The starting design is a 121-residue nanobody that sits against a helical stretch and a strand of its target, a DUF3343 domain-containing protein from Eubacteriales. The changes in binding described here, like the structures, are a computer model's predictions rather than observations.

Target sequence, possibly one domain of the protein: MRRVMIVCRSQTEALRCARLLQGAGIRGVLRKPPRDKRDNSCAWGVRIQSGDLSEAQRRMSEKNFAPARVYEFDDPDEGGQK

Starting nanobody: QVQLQESGGGLVQAGGSLRLSCAASRSSDRIIAMNWYRQPPGMQRELVATIDDRGKIYYADSVKGRFTISRDRARNTVYLQMNSLKPEDTGVYYCNAFVRDRATGEADYYWGQGTQVTVSS

A model of the two together, with the target as the first chain:
């Protein structure tokens, strides 16, 4: 399944991001991004479906929320992580 | 890297129309979405419209029914048709692309330089 990670600078920031996305009907799951995808040890992410990205961008802009990084990845349901 | 070039801004009277264009260079990476933002005088930059790689379109509530975003895939260009313009639409309009690097899978935002739109009464 294709997914997008919205990398935030802290768990608190990720919670705010998830909340503002929920207000727009977008389901986000909090996840710790892999080390190579984060700038600091406090980073947390909000994982969404790739199809929600455009609406998520709109909502974040509306709320003046600027994530640290955004990346797309394929998340097969096999339990492994690369 | 993607480079974006806007055109079509200018001075227009209220009720008038303008069409903005944004041409994207270097399309070997995947363009996930093309967006128009605007920055009114003294205000923060705000999203106006978006079109994604599946053709889904979103508009800010303040422009719905008056603005139309469209894409010419062959020319790698996105347009913003702005009708029934109001003084409140005055600002710098920025083209923006969300682009995924094919090799790394990382996506990033690329910005144009902006084009001024001024709507006088």

Numbering runs sequentially along each chain, not by an antibody scheme. The binder's framework and its CDR1 and CDR2 loops meet the target's helical residues from L53 to S61. Its CDR3 loop reaches the strand, where A107 makes a backbone hydrogen bond with target V70, R100 forms a salt bridge with target E72, and E106 pairs with target R69 and nearby K37.

What happens when the binder takes S28->G and A33->I in CDR1, with E106->W in CDR3?

Prediction: The variant is a better predicted binder, and all three changes carry forward. W106 gives up the salt bridges to lie against target K37, Y71 and F73, while binder D108 picks up target R69. I33 rests on target L53 and S54, and G28 makes no lasting contact. Added nonpolar packing probably helps, though no change is tested alone.

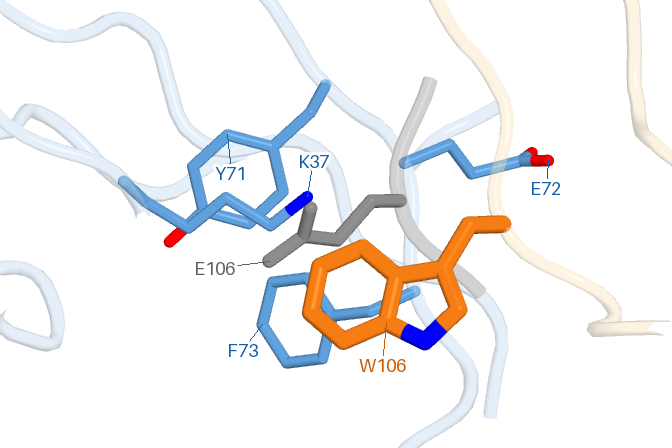
E106->W near target K37, Y71, E72 and F73, with the old binder overlaid on the new pose (old side chain gray, new orange, target blue). Each close-up shows one of several predicted models, with close polar atoms joined by dashes; the description keeps to bonds found in a majority of the models.

How does that design respond to I32->Y in CDR1, D53->H in CDR2 and A107->Y in CDR3?

Prediction: The result is a better predicted binder and becomes the best design so far. Alanine 107 met only target E72. Tyrosine spans target L53, V70, Y71 and E72, hydrogen-bonding to E72 and the V70 backbone. Binder Y32 and H53 have no stable contacts, so Y107 is the likeliest contributor.

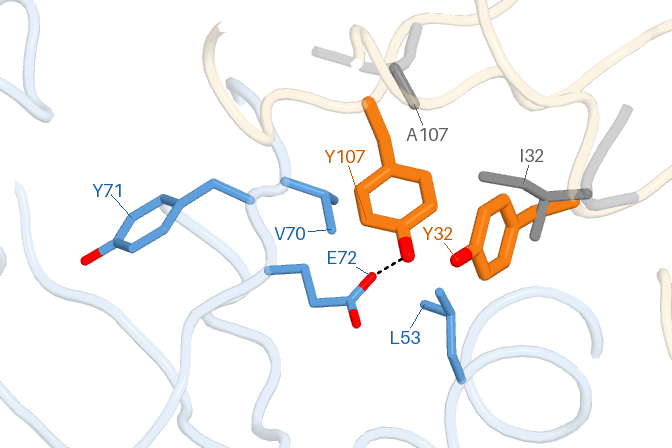
A107->Y and I32->Y with target L53, V70, Y71 and E72, the old binder overlaid on the new pose.

What about I33->T, F98->L and W106->Y together?

Prediction: This is a much poorer predicted binder and is set aside. The model cannot place it reliably on the target. All three changes shrink side chains that were packed against the helix or strand, but their effects cannot be separated.

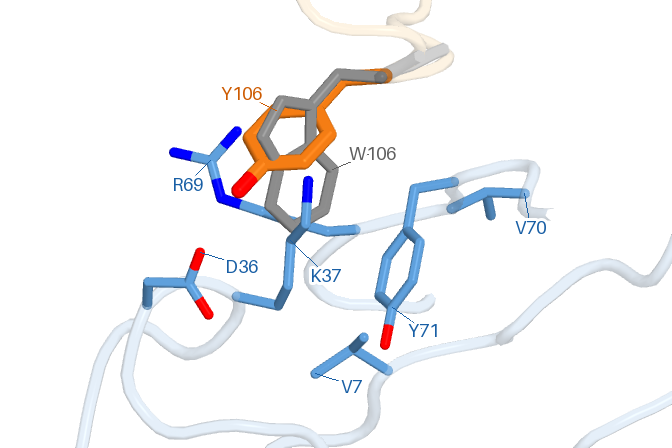
W106->Y with target V7, D36, K37, R69, V70 and Y71.

What does D29->F do in CDR1?

Prediction: It yields a poorer predicted binder, so D29 stays. Neither side chain settles against the target. Binder Y37 loses its hydrogen bond to target S61, but the contacts do not show why.

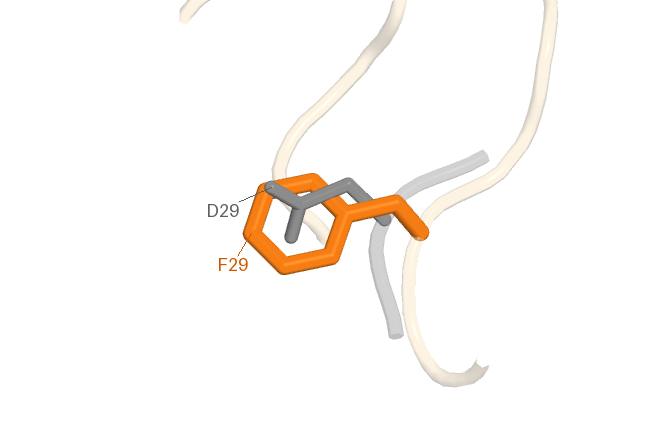
D29->F, with no target residue near enough to draw.

How does Y109->W fare in CDR3?

Prediction: Predicted binding is about the same, and the change is not kept. Tyrosine lay against target Q57, whereas tryptophan lies against V70, apparently trading one contact for another of similar worth.

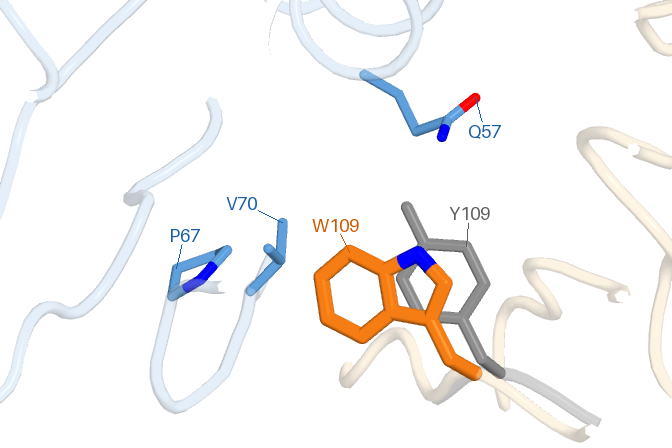
Y109->W with target Q57, P67 and V70.

And if Y109->W comes with N35->L in CDR1 and V99->F in CDR3?

Prediction: This combination is a better predicted binder, and all three are kept. W109 now covers target Q57, P67 and V70 and hydrogen-bonds to Q57. L35 only grazes the helix, and position 99 stays out of contact. Since tryptophan alone made no difference, its companions may help seat it or contribute in their own right.

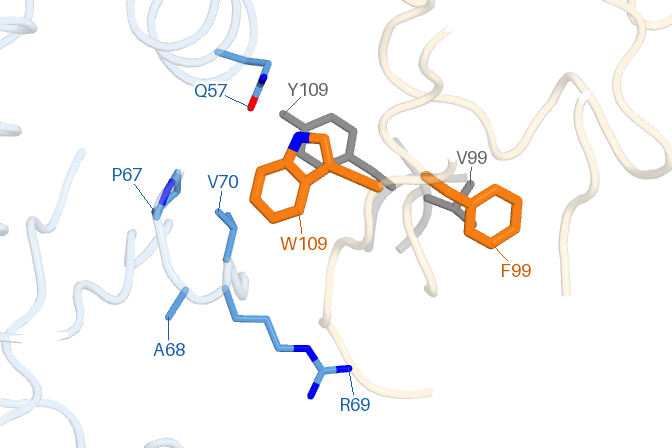
Y109->W and V99->F with target Q57, P67, A68, R69 and V70.

What follows from W106->D, which puts an acid back near target K37?

Prediction: The variant is a far poorer predicted binder, and W106 remains. Aspartate forms a salt bridge with K37 but gives up the ring's packing on target K37, R69, V70 and Y71. Binder D108 also loses its bridge to R69. An exposed charge pair seems a poor substitute for broad coverage here.

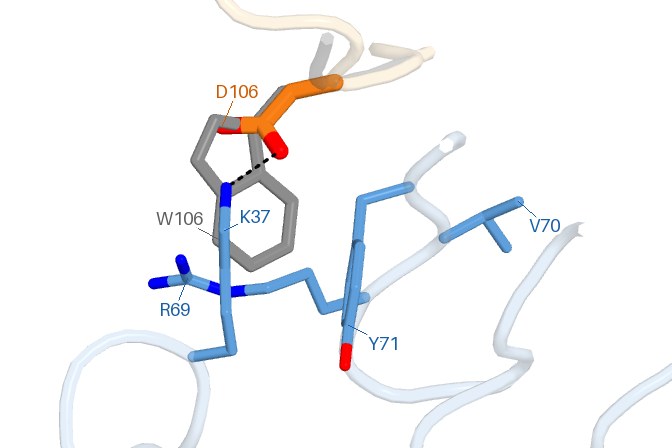
W106->D with target K37, R69, V70 and Y71.

How does D52->M play out in CDR2?

Prediction: A much poorer predicted binder results, with no dependable pose, and D52 is retained. Aspartate sat against target S54 and hydrogen-bonded to it. Methionine is longer and a weak hydrogen-bond partner, so it probably suits this polar spot badly.

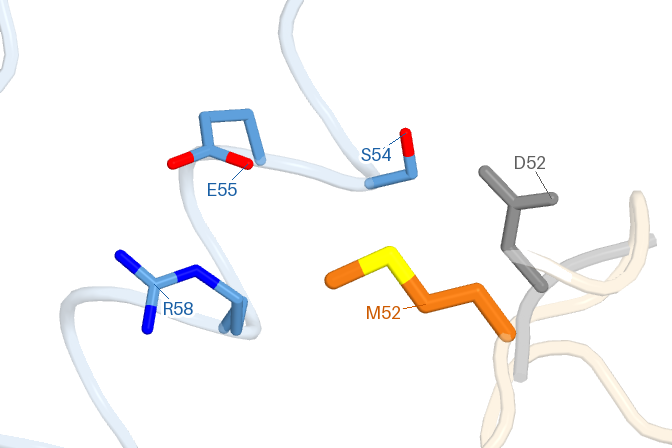
D52->M with target S54, E55 and R58.

What comes of Y32->R in CDR1 with T104->S and D108->E in CDR3?

Prediction: The three make a far poorer predicted binder and are dropped. Y32 had come to rest on target L53 and S54. Arginine keeps L53 and bonds to the target's S50 backbone, but leaves S54. E108 preserves the bridge to target R69, and S104 makes a backbone hydrogen bond with target K37. Losing the ring may matter, though it is not isolated.

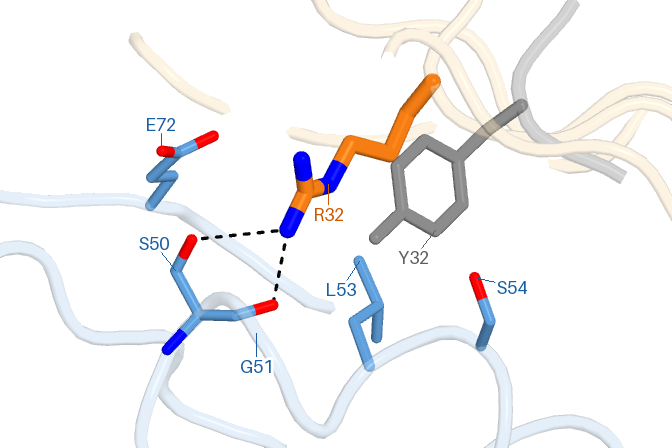
Y32->R with target S50, G51, L53, S54 and E72.

What is the effect of reversing a CDR1 charge with R30->D?

Prediction: It gives a better predicted binder, now the best design so far. Neither residue holds a contact with the target, so contacts do not explain the gain. Negative charge might suit this arginine-rich target at a distance, which would also fit the result at binder position 29.

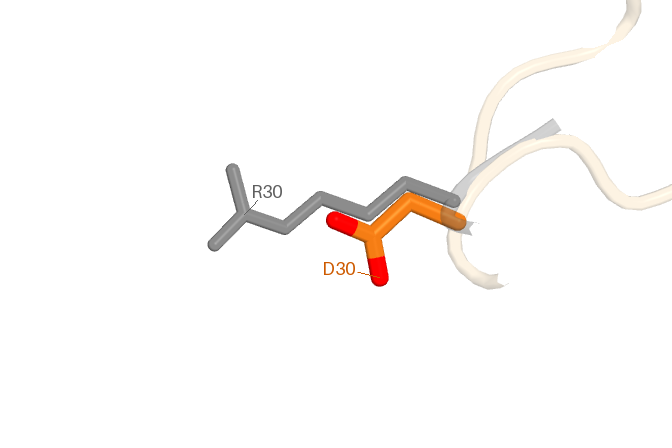
R30->D, with no target residue within drawing range.

Where do D52->T, G105->P and Y107->I lead?

Prediction: They lead to a much poorer predicted binder, and none is adopted. T52 loses the hydrogen bond to target S54. I107 holds target V70 but lets go of L53 and E72. P105 keeps the backbone bond to target E72 and adds contact with K37, which seemingly cannot offset the losses.

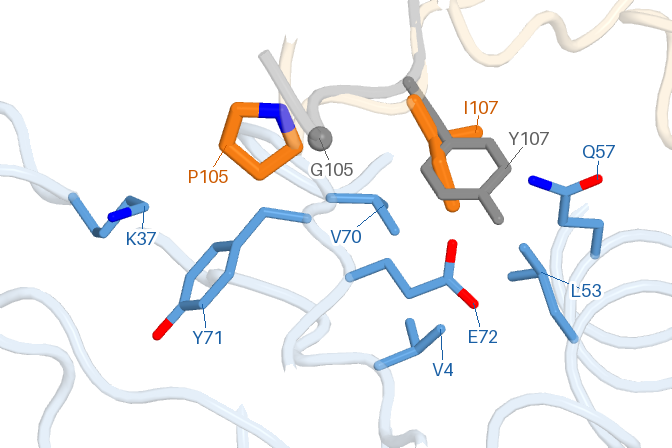
Y107->I and G105->P with target V4, K37, L53, Q57, V70, Y71 and E72.

What does F98->L do by itself in CDR3?

Prediction: This variant is a better predicted binder and carries forward. Phenylalanine pressed on target L53, Q57 and V70, while leucine only brushes the first two. Yet binder Y32 gains a hydrogen bond to the target's S54 backbone, and W109 reaches target R69. The smaller residue may let these neighbors settle. Its earlier setback could reflect the accompanying changes or the different surroundings then.

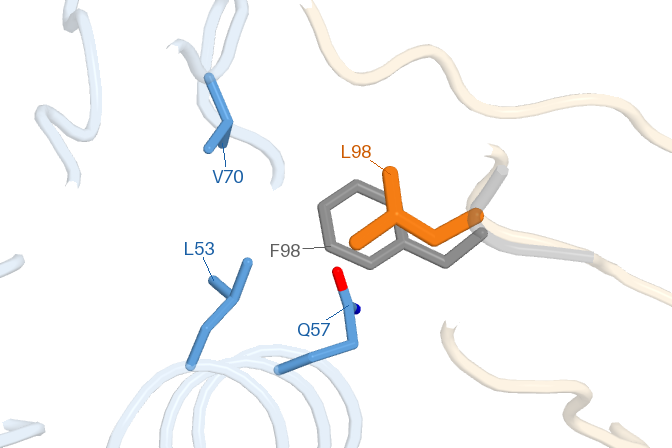
F98->L with target L53, Q57 and V70.

How does the design take L35->S?

Prediction: It becomes a poorer predicted binder, so L35 stays. Serine hydrogen-bonds to target Q57, which leucine only skimmed, but binder Y32 and D52 both lose packing on target S54. Leucine may serve mainly to support the surrounding side chains.

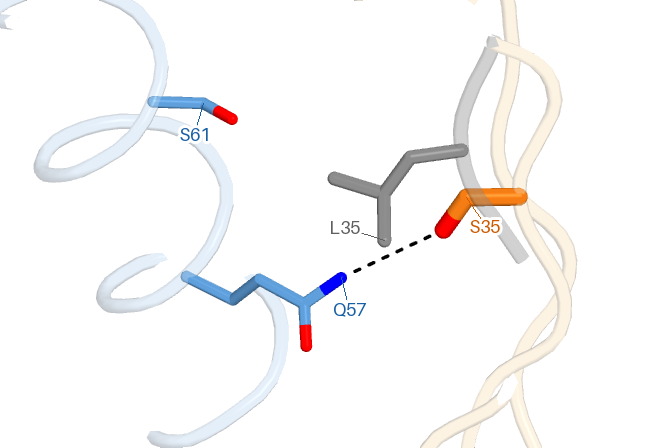
L35->S with target Q57 and S61.

What about Y107->L alone?

Prediction: Leucine makes a far poorer predicted binder, and tyrosine is kept. The backbone bond to target V70 survives, as does packing along the strand, but the contact with target L53 and the hydrogen bond to E72 go. Binder Y32 also shifts from target S54 to E72. Tyrosine's reach and hydroxyl appear to tie helix and strand contacts together.

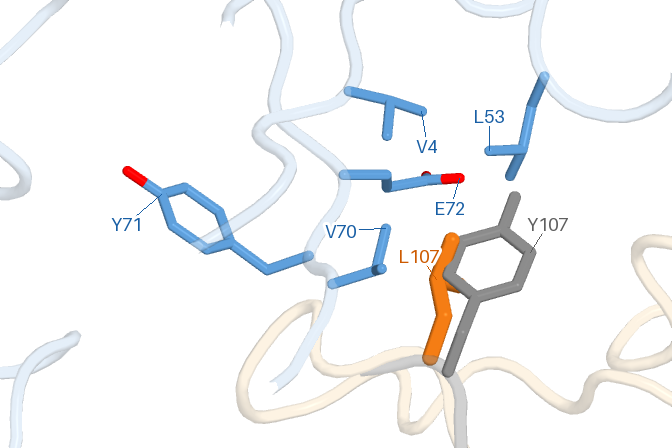
Y107->L with target V4, L53, V70, Y71 and E72.

What if Y107->L is joined by L98->F and D108->T?

Prediction: This too is a much poorer predicted binder and is discarded. L107 holds only target V70, F98 lies on target Q57, and T108 forfeits the salt bridge to target R69. Y107->L was costly alone, so the other changes are hard to judge.

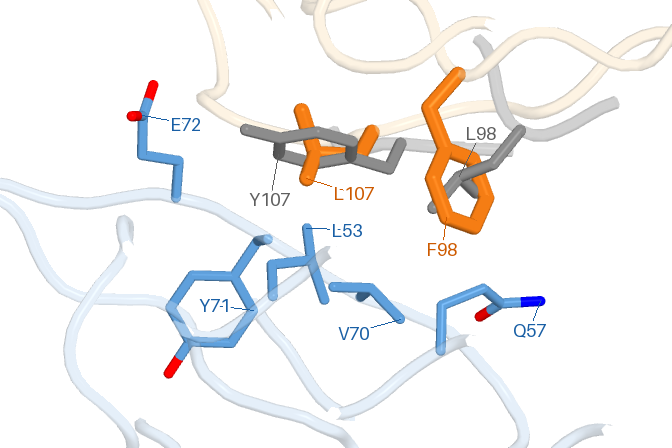
Y107->L and L98->F with target L53, Q57, V70, Y71 and E72.

How does G105->L fare in CDR3?

Prediction: It is neither a better nor a poorer predicted binder to any clear degree, and G105 stays. Leucine keeps the backbone hydrogen bond to target E72 and adds packing there. The position seems to work through its main chain.

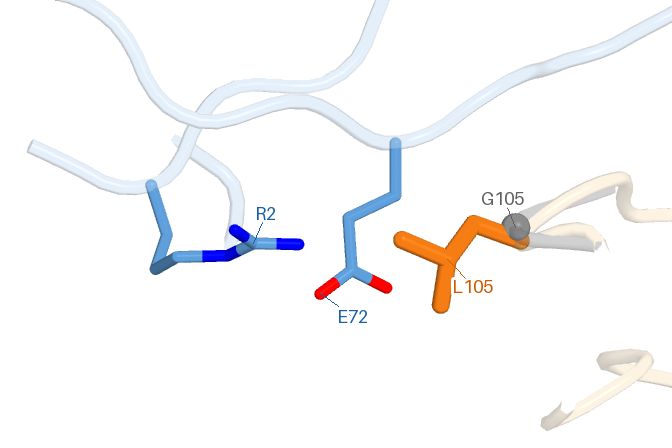
G105->L with target R2 and E72.

What happens with Y58->D in CDR2 plus R100->W and W109->I in CDR3?

Prediction: The outcome is a far poorer predicted binder, which is not pursued. Binder D58 gains a salt bridge with target R58. W100 removes a like-charge encounter with target R2 but also the bridge to E72. I109 loses tryptophan's whole footprint on target Q57, P67, R69 and V70, plausibly the largest cost of the three.

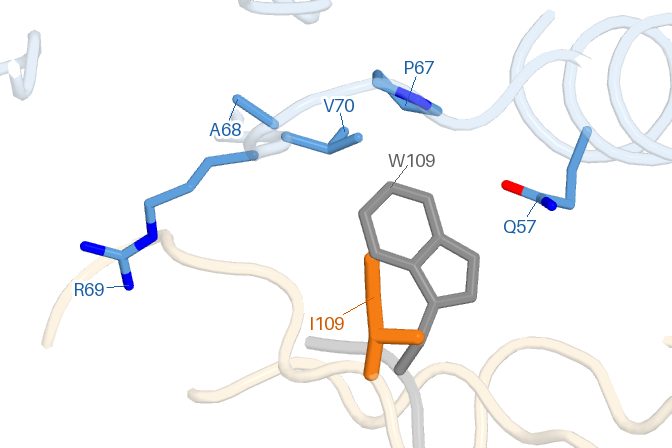
W109->I with target Q57, P67, A68, R69 and V70.

What do I33->Y, L98->M and Y107->P do together?

Prediction: They produce a much poorer predicted binder with no reliable placement, and all are dropped. Proline lacks both tyrosine's side chain and a backbone NH, so it probably disrupts pairing with target V70. The changes at binder 33 and 98, both beside target Q57, may contribute.

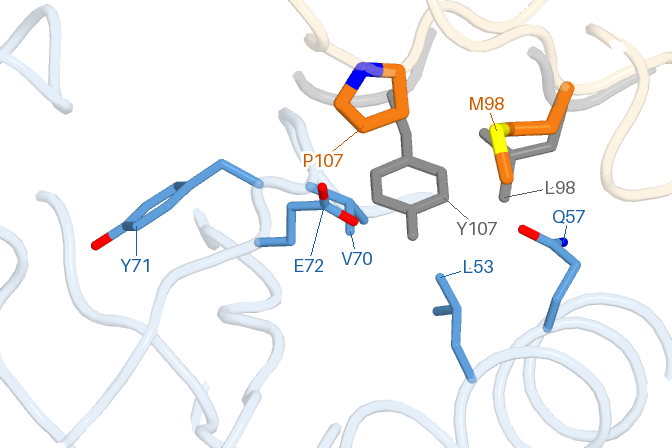
Y107->P and L98->M with target L53, Q57, V70, Y71 and E72, the variant overlaid on the earlier design's pose.

And what of L35->S, Y58->W and Y107->I?

Prediction: The variant is a poorer predicted binder, leaving the best design so far unchanged. W58 lies on target R58 as tyrosine did, and S35 just grazes target Q57. I107 loses target L53 and the hydrogen bond to E72, and binder Y32 again leaves target S54. The drop is milder than with Y107->L alone, for reasons the contacts leave unclear.

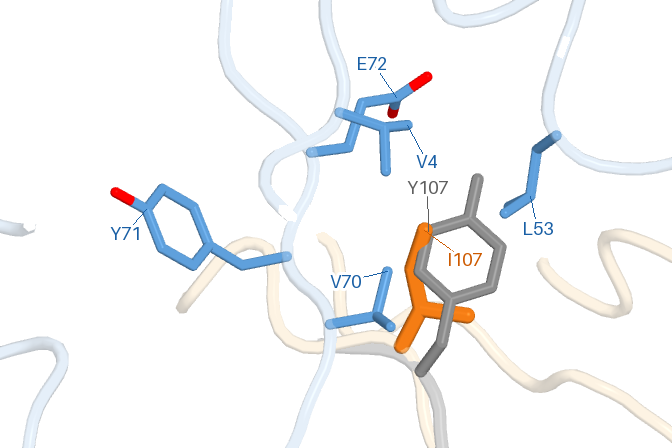
Y107->I with target V4, L53, V70, Y71 and E72.

The best design overall is the one completed by F98->L. It also carries S28->G, R30->D, I32->Y, A33->I, N35->L, D53->H, V99->F, E106->W, A107->Y and Y109->W. It is a far better predicted binder than the start, and the model is confident in its interface.

Final nanobody: QVQLQESGGGLVQAGGSLRLSCAASRSGDDIYIMLWYRQPPGMQRELVATIDHRGKIYYADSVKGRFTISRDRARNTVYLQMNSLKPEDTGVYYCNALFRDRATGWYDWYWGQGTQVTVSS

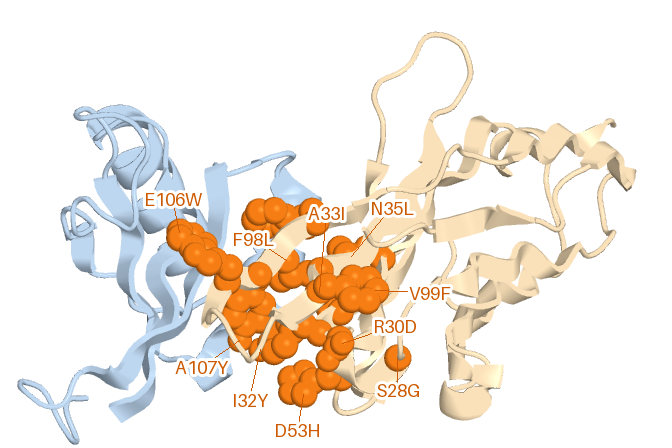
The whole final complex, with the target pale blue, the binder pale orange and side chains that differ from the start as orange spheres.

Against this target, the predictions favor large aromatic side chains in CDR3, laid along the strand from R69 to E72. The clearest cases are binder W106, covering target K37 and R69 to Y71, and Y107, joining target L53 to V70 and E72. Binder W109 spans target Q57 to V70, though its benefit appears only alongside other changes. Backbone hydrogen bonds from binder 105 and 107, and salt bridges from R100 and D108, complete this side.

On the helix, the predictions favor a short hydrogen-bonding acid at binder 52 for target S54, with Y32 and I33 packed nearby and Y58, Y37 and L47 covering target R58, S61 and E62. Leucine is preferred to phenylalanine at binder 98 and to serine at 35. Aspartate does well at binder 29 and 30 without touching the target.

The changes to avoid are aliphatic residues at binder 107, methionine at 52, and trading aromatic coverage for a lone salt bridge at 106. In these models, a new contact is worth little if the neighboring ones come apart.